The target is a helix-turn-helix domain-containing protein from Nocardia: MVTQEEFDRQFGEPAAALRQRIEYQRMELAYTFGKSVRAARESRGWSVPGLARRARVSRAEIAAIEAGRSLPAAVTERVAATVGVRAPGVLGDSP

The starting binder is an antibody Fv: VH: QVQLQESGPGLVKPSETLSLTCTVSGGSINSFSDRFTWIRQSPGKGLEWIGHINLLGITSYNPSLKSRLTISIDTSKTQFSLKLSSVTAADTAIYYCVRVNIFSPDDIWGQGTMVTVSS VL: DIQMTQSPSSLSASVGDRVTITCQASQDVQYMLNWYQQKPGKAPKLLIYDTNKLHTGVPSRFSGSGSGTDFTFTISSLQPEDIATYFCQHNFLFRAAFGGGTKVEIK

In silico complex, binder last:
């Protein structure tokens, strides 16, 4: 699980303002996605291994997603489609 | 025990700028996951989210207010502020400042301050 | 932007009744839907976050369900102290919006 302490550590160091803004948004999207995946999996009554099998990803990848970690688009898109939620890239799209 | 307190004029003339400050006391404001938020409530529109700012200065605004709205933060004074330009009677409301956190459901609300827009 | 449509706008019920309030989002907010209680003269108080999770100290007669665009808030057995206005609120991603509120009264 991404914690508040880890999140705060990421942004406590000097960085270019634009890079900080992009990274902040990316981390927030990953956290939101992880919460949605866990909620959707639990509402279906699926275990972590059960979701991993259905999405054809590893159990470690499911655990990482549900903890709010960023993973490659191919992994997150498969998981999103399997549980019926929107992937992080789709969540953050704007015109 | 963190506390939030709104301050500013309770009466603002039409076409002028509404300006409010929220002072944060009784704890640290050192989390980048905090969203320092303004919310208002009027008899006609109920509760309306205005926008928020974090310690990095990243803002998000209600699109209906965005063209008139500035939220800013001064971490050295433990304060954040709201400016809403070109006000009309529709901006009459109780204004709340709120600390919202991404990871915790423990919102902290100020007591609210009434702002009336009138001649 | 995402609008929240809450119904009913008001209701009256007897002590012990089951009360149900609904909220519909104009776009998919997934599970990012909260419920607040507001008593006269006071700031809103969070009751339920992330669709169905009770905030600390909230009685178990309060519950929430739903996902995506359709959400339900339930008081299983209405008590006199539950007289208040209830609001749904999405906090999906970088923005938030409130429903119009439901005023709950005792008959």
């Amino acid at each position: 699980m991404v914690t508040q302490e880890e999140f705060d550590r990421q942004f406590g160091e000097p960085a270019a303002a634009l890079r900080q803004r992009i990274e902040y948004q990316r981390m927030e999207l990953a956290y939101t996605f992880g919460k949605s995946v866990r909620a959707a999996r639990e509402s279906r009554g699926w275990s972590v291994p059960g979701l991993a099998r259905r999405a054809r990803v590893s159990r470690a990848e499911i655990a990482a997603i549900e903890a709010g970690r960023s993973l490659p688009a191919a992994v997150t898109e498969r998981v999103a489609a399997t549980v019926g939620v929107r992937a992080p890239g789709v969540l953050g799209d704007s015109p | 025990q963190v506390q939030l307190q709104e301050s500013g004029p309770g009466l603002v003339k039409p076409s002028e700028t509404l300006s409010l400050t929220c002072t944060v006391s009784g704890g640290s404001i050192n989390s980048f996951s905090d969203r320092f938020t303004w919310i208002r409530q009027s008899p006609g529109k109920g509760l309306e989210w205005i926008g928020h700012i974090n310690l990095l200065g990243i803002t998000s605004y209600n699109p209906s207010l965005k063209s008139r709205l500035t939220i800013s933060i001064d971490t050295s004074k433990t304060q954040f502020s709201l400016k809403l330009s070109s006000v009309t009677a529709a901006d009459t409301a109780i204004y709340y400042c709120v600390r919202v956190n991404i990871f915790s459901p423990d919102d902290i609300w100020g007591q609210g301050t009434m702002v009336t827009v009138s001649s | 932007d995402i609008q929240m449509t809450q119904s009913p706008s008001s209701l009256s019920a007897s002590v012990g009744d089951r009360v149900t309030i609904t909220c519909q989002a104009s776009q998919d907010v997934q599970y990012m839907l909260n419920w607040y209680q507001q008593k006269p003269g006071k700031a809103p108080k969070l009751l339920i976050y992330d669709t169905n999770k009770l905030h600390t100290g909230v009685p178990s007669r309060f519950s929430g369900s739903g996902s995506g665009t359709d959400f339900t808030f339930t008081i299983s057995s209405l008590q006199p102290e539950d007289i208040a206005t209830y609001f749904c609120q999405h906090n999906f991603l970088f923005r938030a919006a409130f429903g119009g509120g439901t005023k709950v009264e005792i008959k």

The site is a mostly helical surface, running from target Q20 to S43, together with residues near the C-terminus. At the start, the heavy chain gathers around target Y24, E28 and Y31, while the light chain covers target Q25 to A40 and reaches L91. Antibody residues are labelled heavy or light and numbered sequentially along each chain; unlabelled residues belong to the target. Nothing here is measured in a laboratory: every structure and outcome is a computed prediction.

## Candidate 1

Heavy F32L, light D28R and light F94G — predicted call: far worse. Beforehand, heavy F32 makes a backbone hydrogen bond to Y24, light D28 grazes R86, and light F94 rests against Q25, E28 and L29. The variant cannot be placed reliably. Removing a ring and setting arginine beside arginine are both plausible causes.

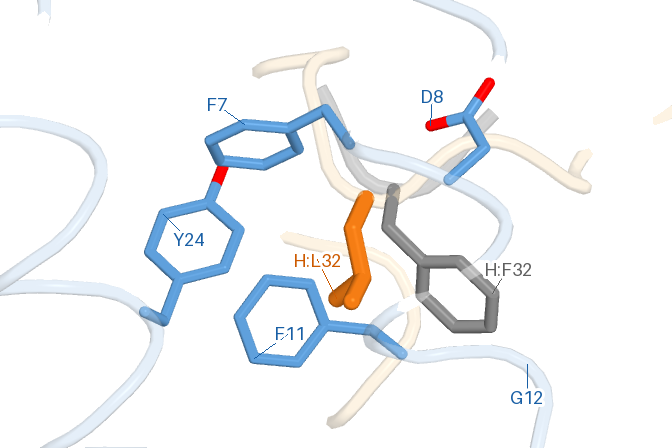
Heavy F32L overlaid on the earlier pose, with the old side chain gray, the new one orange, and target residues including F11 and Y24 blue. Dashes in these pictures mark polar contacts in a single prediction; the discussion ignores those that don't recur across predictions.

## Candidate 2

If heavy L56F, light M32L and light N52H are introduced, the target is predicted to find the antibody a tighter partner. Light L32 keeps methionine's contacts with T32 and K35, and light H52 newly brushes A39, E42 and S43. Heavy F56 only grazes Q20, where leucine lies against Q20 and Y24. The binder shifts, adding a backbone hydrogen bond from heavy I102 to K35 and contacts with A67 and V85. No single mutation can take the credit, and all three are carried forward.

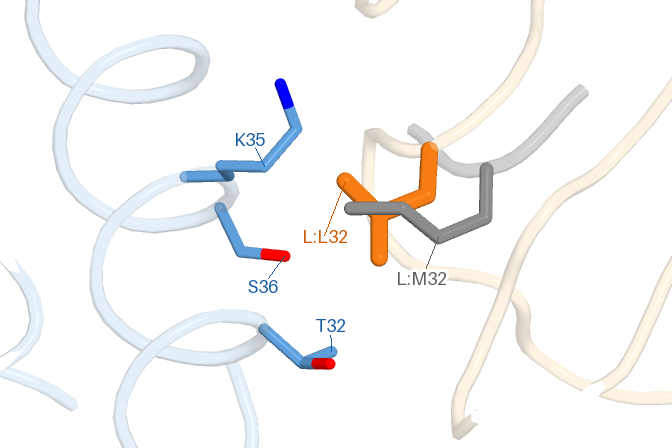
Light M32L beside target T32, K35 and S36.

## Candidate 3

For the variant with heavy F32I, light L32E and light L93M, the computed verdict is a severely impaired binder. In the best design so far, heavy F32 meets Y31, light L32 meets T32 and K35, and light L93 meets L29, T32 and L91. No dependable complex emerges afterward, possibly because glutamate brings charge into a closely packed position.

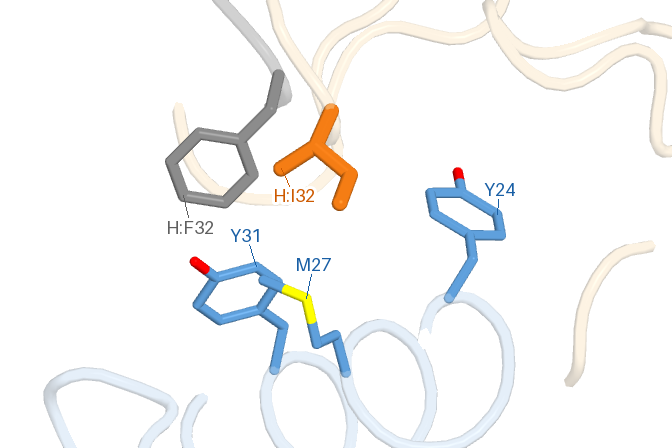
Heavy F32I beside target Y24, M27 and Y31.

## Candidate 4

With light L32D, the antibody is expected to bind much less tightly. Leucine's packing against T32 and K35 gives way to an uncertain placement. A nearby lysine might seem to invite an acid, but its long hydrocarbon stem probably suits a nonpolar neighbour here.

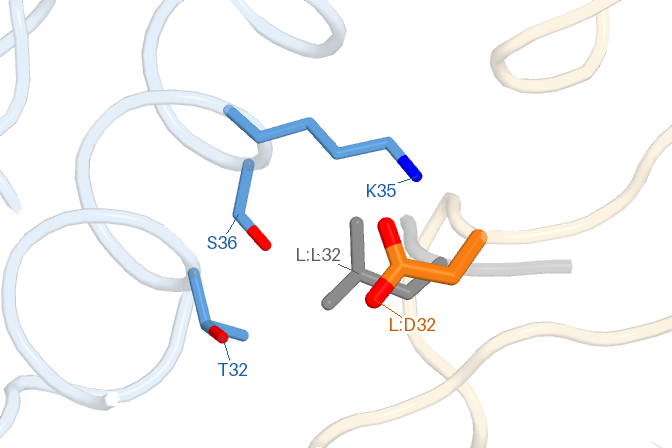
Light L32D beside target T32, K35 and S36.

## Candidate 5

The predicted effect of light D28E, light D50R and light F92S is much weaker binding. The original residues respectively skim R86, form a salt bridge with K35, and cover T32 and L91. The new contacts are unresolved, but arginine could repel K35, and serine offers little of phenylalanine's nonpolar surface.

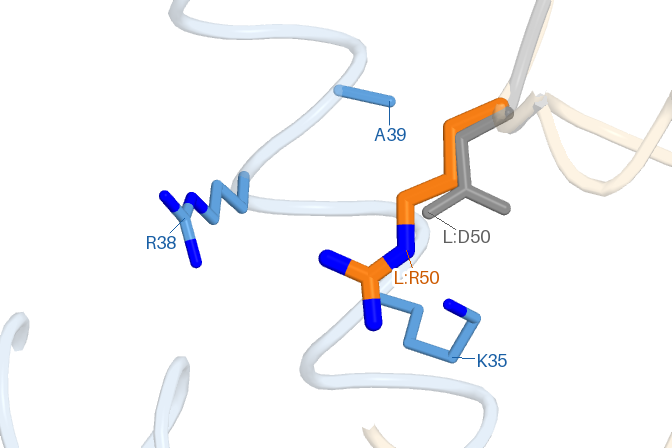
Light D50R overlaid on the earlier pose, near target K35, R38 and A39.

## Candidate 6

Heavy S33N — predicted call: better. Serine has no steady partner, whereas the longer asparagine hydrogen-bonds to Y31. The binder resettles: light D28 and light Q30 engage R86, and heavy F103 takes over from heavy I102 in bonding to K35, while heavy R35 loses its salt bridge with E28. The gain may reflect both the new bond and this rearrangement. The mutation is kept.

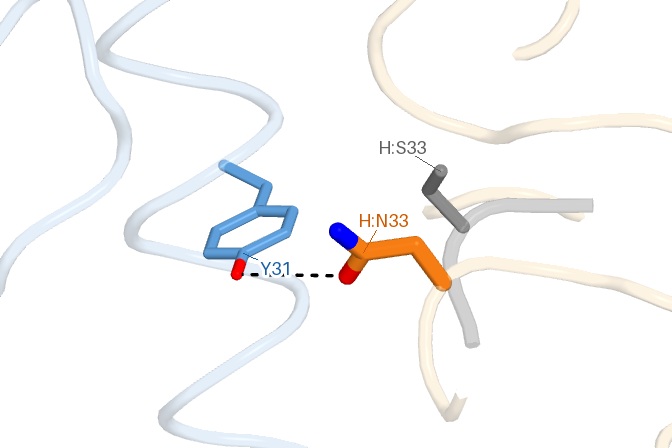
Heavy S33N beside target Y31.

## Candidate 7

If light F94Y is introduced, the antibody is predicted to become a far looser partner. Phenylalanine lies against E28 and Y31; tyrosine lies against Y24 and E28. Elsewhere, heavy F103 loses its bond to K35 and light Y31 leaves S36, although the E28 salt bridge returns. The added hydroxyl may force the ring into a poorer seat.

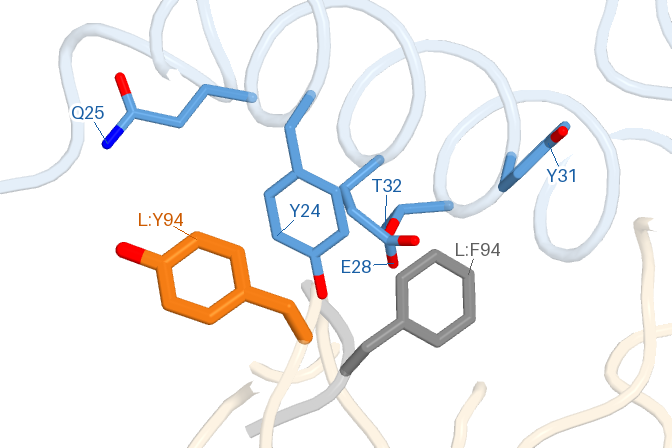
Light F94Y among target Y24, E28 and Y31.

## Candidate 8

For the light F94V variant, the computed verdict is a greatly impaired binder. Valine retains E28 but loses Y31, and light F92 comes away from L91. A short, branched side chain probably cannot fill the ring's space.

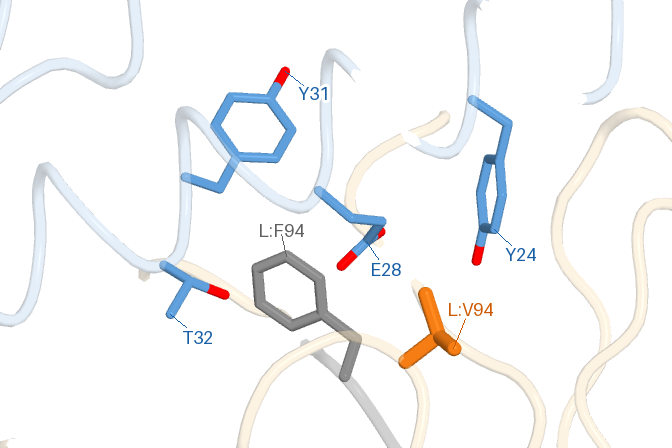
Light F94V among target Y24, E28, Y31 and T32.

## Candidate 9

With heavy T59H, light H52Y and light L93T, the antibody is expected to bind far less tightly. Heavy H59 picks up a glancing contact with R21, and light Y52 keeps a hydrogen bond to the A39 backbone while adding one to E42. Light T93, however, only skims E28 and T32, where leucine nestles against L29 and T32. The binder shifts and light D28 loses contacts with R86. Lost packing may outweigh the added bond.

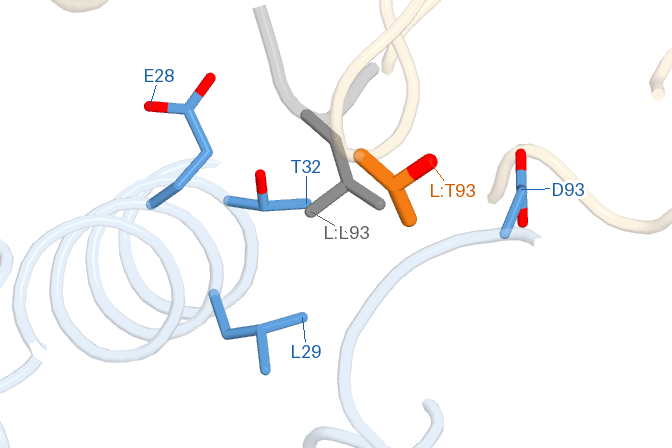
Light L93T beside target E28, L29 and T32.

## Candidate 10

The expected effect of light D28S is weaker binding. Aspartate holds R86 through a salt bridge, a backbone hydrogen bond and packing; serine makes no lasting contact. Light Q30 also loses its bond to the R86 backbone, suggesting that the charge pair steadies this loop.

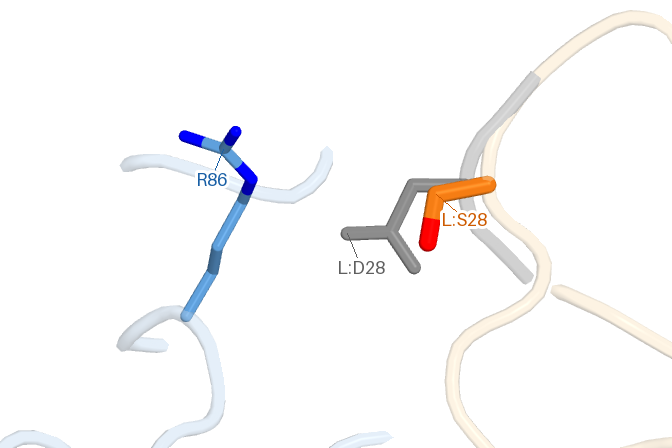
Light D28S beside target R86.

## Candidate 11

Light D50N — predicted call: far worse. The neutral amide gives up the salt bridge with K35 and leans on A39 instead. The bridge between light K53 and E42 also disappears. Since aspartate and asparagine are similar in size, charge is the likely difference.

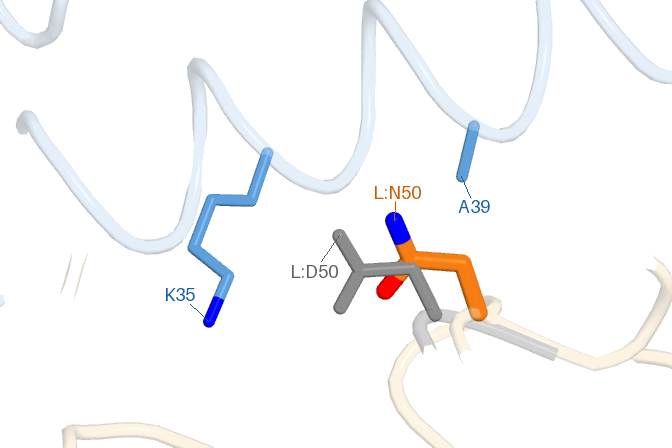
Light D50N beside target K35 and A39.

## Candidate 12

If light L32W is introduced, the target is expected to find the antibody a much looser partner. Leucine fits against T32 and K35, but tryptophan yields no credible binding arrangement. The indole is probably too bulky, so hydrophobicity alone seems insufficient.

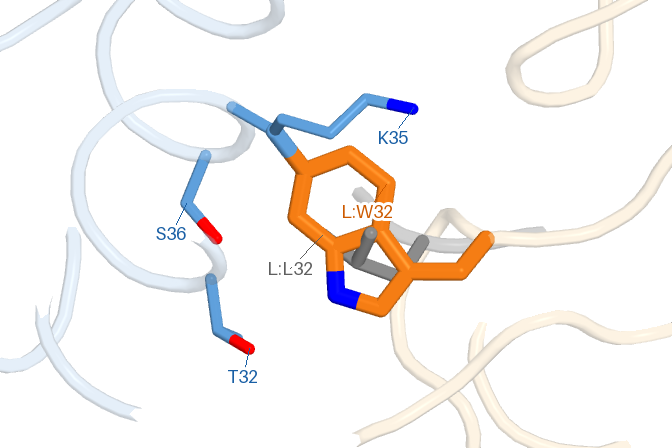
Light L32W beside target T32, K35 and S36.

## Candidate 13

For the variant with heavy F32H, heavy G57F and light F94Y, the computed verdict is an impaired binder. Heavy H32 loses phenylalanine's contact with M27, and heavy F57, like glycine, finds no steady partner. In a shifted pose, light Y94 keeps E28 and exchanges Y31 for Q25 and P95, while hydrogen bonds to R86 are lost. The contacts do not explain why this fares less badly than light F94Y alone.

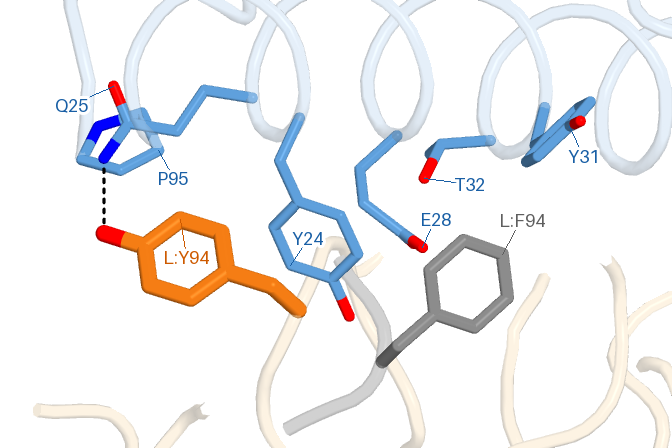
Light F94Y among target Q25, E28, Y31 and P95.

## Candidate 14

With heavy R35N, heavy F103E and light F92V, the antibody is expected to bind much less tightly. Heavy N35 keeps a hydrogen bond to Y24 but not arginine's packing. Heavy F103 spans Y31, K35, E66 and A67, whereas glutamate engages only Y31. Light V92 loses both T32 and L91. Any of these losses could contribute, as could placing an acid near E66.

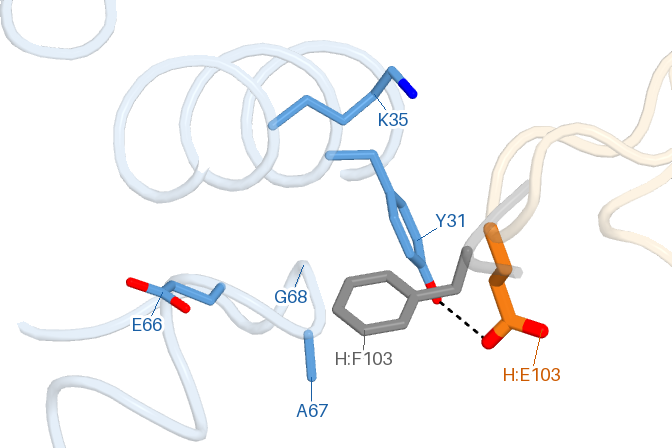
Heavy F103E among target Y31, K35, E66 and A67.

## Candidate 15

The predicted effect of heavy F103A is stronger binding. Alanine keeps Y31 and gives up K35, E66 and A67. As the binder moves, heavy R35 regains its salt bridge with E28, heavy F56 settles against Q20, and heavy N33 trades its Y31 hydrogen bond for contact with M27. The hydrogen bond from heavy R35 to Y24 and the light D50 salt bridge are lost. The smaller side chain may let the whole interface seat better, and the mutation is kept.

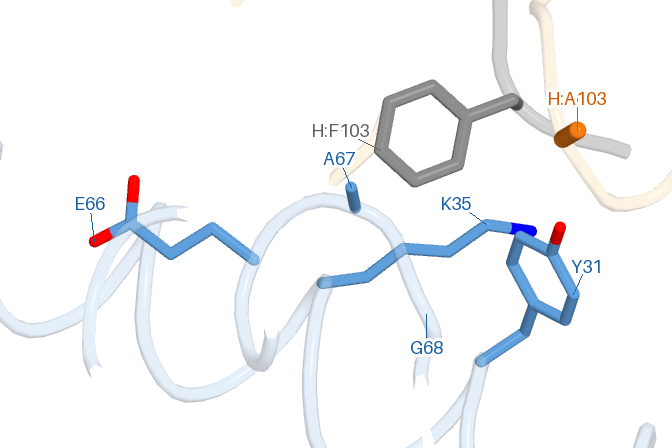
Heavy F103A among target Y31, K35, E66 and A67.

## Candidate 16

Light Q30K — predicted call: far worse. Glutamine hydrogen-bonds to S36 and to both the side chain and backbone of R86; with lysine, the binder has no trustworthy position. An amide can donate and accept hydrogen bonds, while lysine only donates and may be repelled by R86.

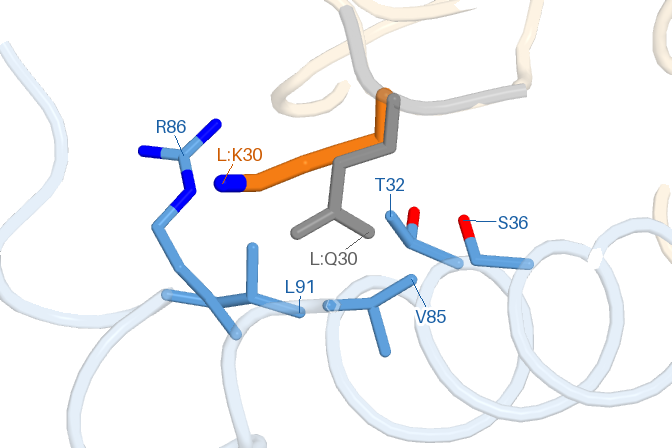
Light Q30K overlaid on the earlier pose, near target S36, V85 and R86.

## Candidate 17

If heavy R35K, heavy I58V and light Q30K are introduced, the antibody is predicted to be a far looser partner. Beforehand, heavy R35 engages Y24 and E28, heavy I58 covers Q20, R21 and Y24, and light Q30 links S36 and R86. No reliable new contacts can be assigned. Light Q30K is damaging enough alone that little can be inferred about the other two.

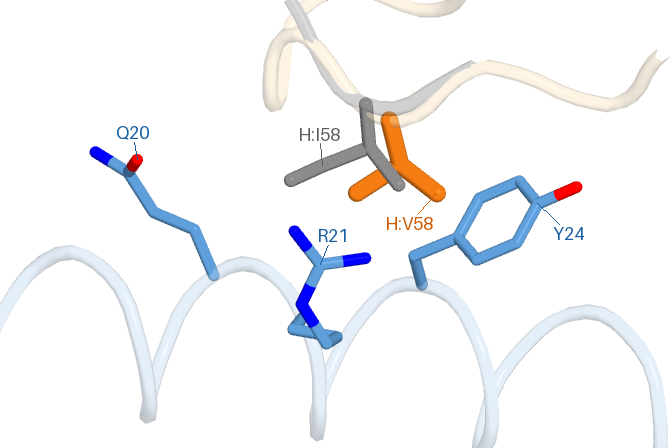
Heavy I58V overlaid on the earlier pose, near target Q20, R21 and Y24.

## What the target favors

The best design overall is candidate 15, predicted to be far better than the start. It carries heavy S33N, heavy L56F, heavy F103A, light M32L and light N52H.

Its sequence is: VH: QVQLQESGPGLVKPSETLSLTCTVSGGSINSFNDRFTWIRQSPGKGLEWIGHINLFGITSYNPSLKSRLTISIDTSKTQFSLKLSSVTAADTAIYYCVRVNIASPDDIWGQGTMVTVSS VL: DIQMTQSPSSLSASVGDRVTITCQASQDVQYLLNWYQQKPGKAPKLLIYDTHKLHTGVPSRFSGSGSGTDFTFTISSLQPEDIATYFCQHNFLFRAAFGGGTKVEIK

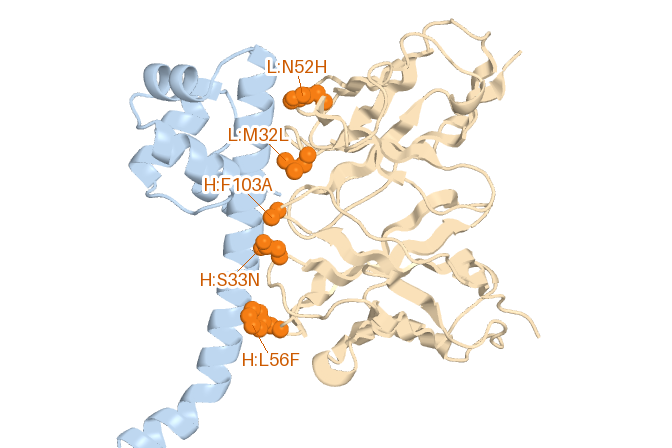
The final complex, with the target pale blue, the binder pale orange, and side chains that differ from the start as orange spheres.

The predictions favor closely fitted nonpolar residues along the middle of the helix: light L32 against T32 and K35, and light F94 against Y24, Q25 and E28. Light F92 and light L93 extend this patch to L91, though they are changed only in combinations.

Around that patch, they favor an amide at light 30 for S36 and R86, and aspartates at light 28 and light 50, facing R86 and K35. Light D50 still touches K35 in the final design, but without a salt bridge. Light H52 and light K53 meet E42.

On the heavy chain, they favor asparagine at heavy 33 near M27 and a small alanine at heavy 103 against Y31. Heavy R35 pairs with E28, while heavy F56 and heavy I58 cover the helix near Q20.

The changes to avoid are an acid or a bulky ring at light 32, tyrosine or a small residue at light 94, lysine at light 30, and removal of either aspartate's charge. Overall fit appears to matter more than how much of the target any one side chain touches.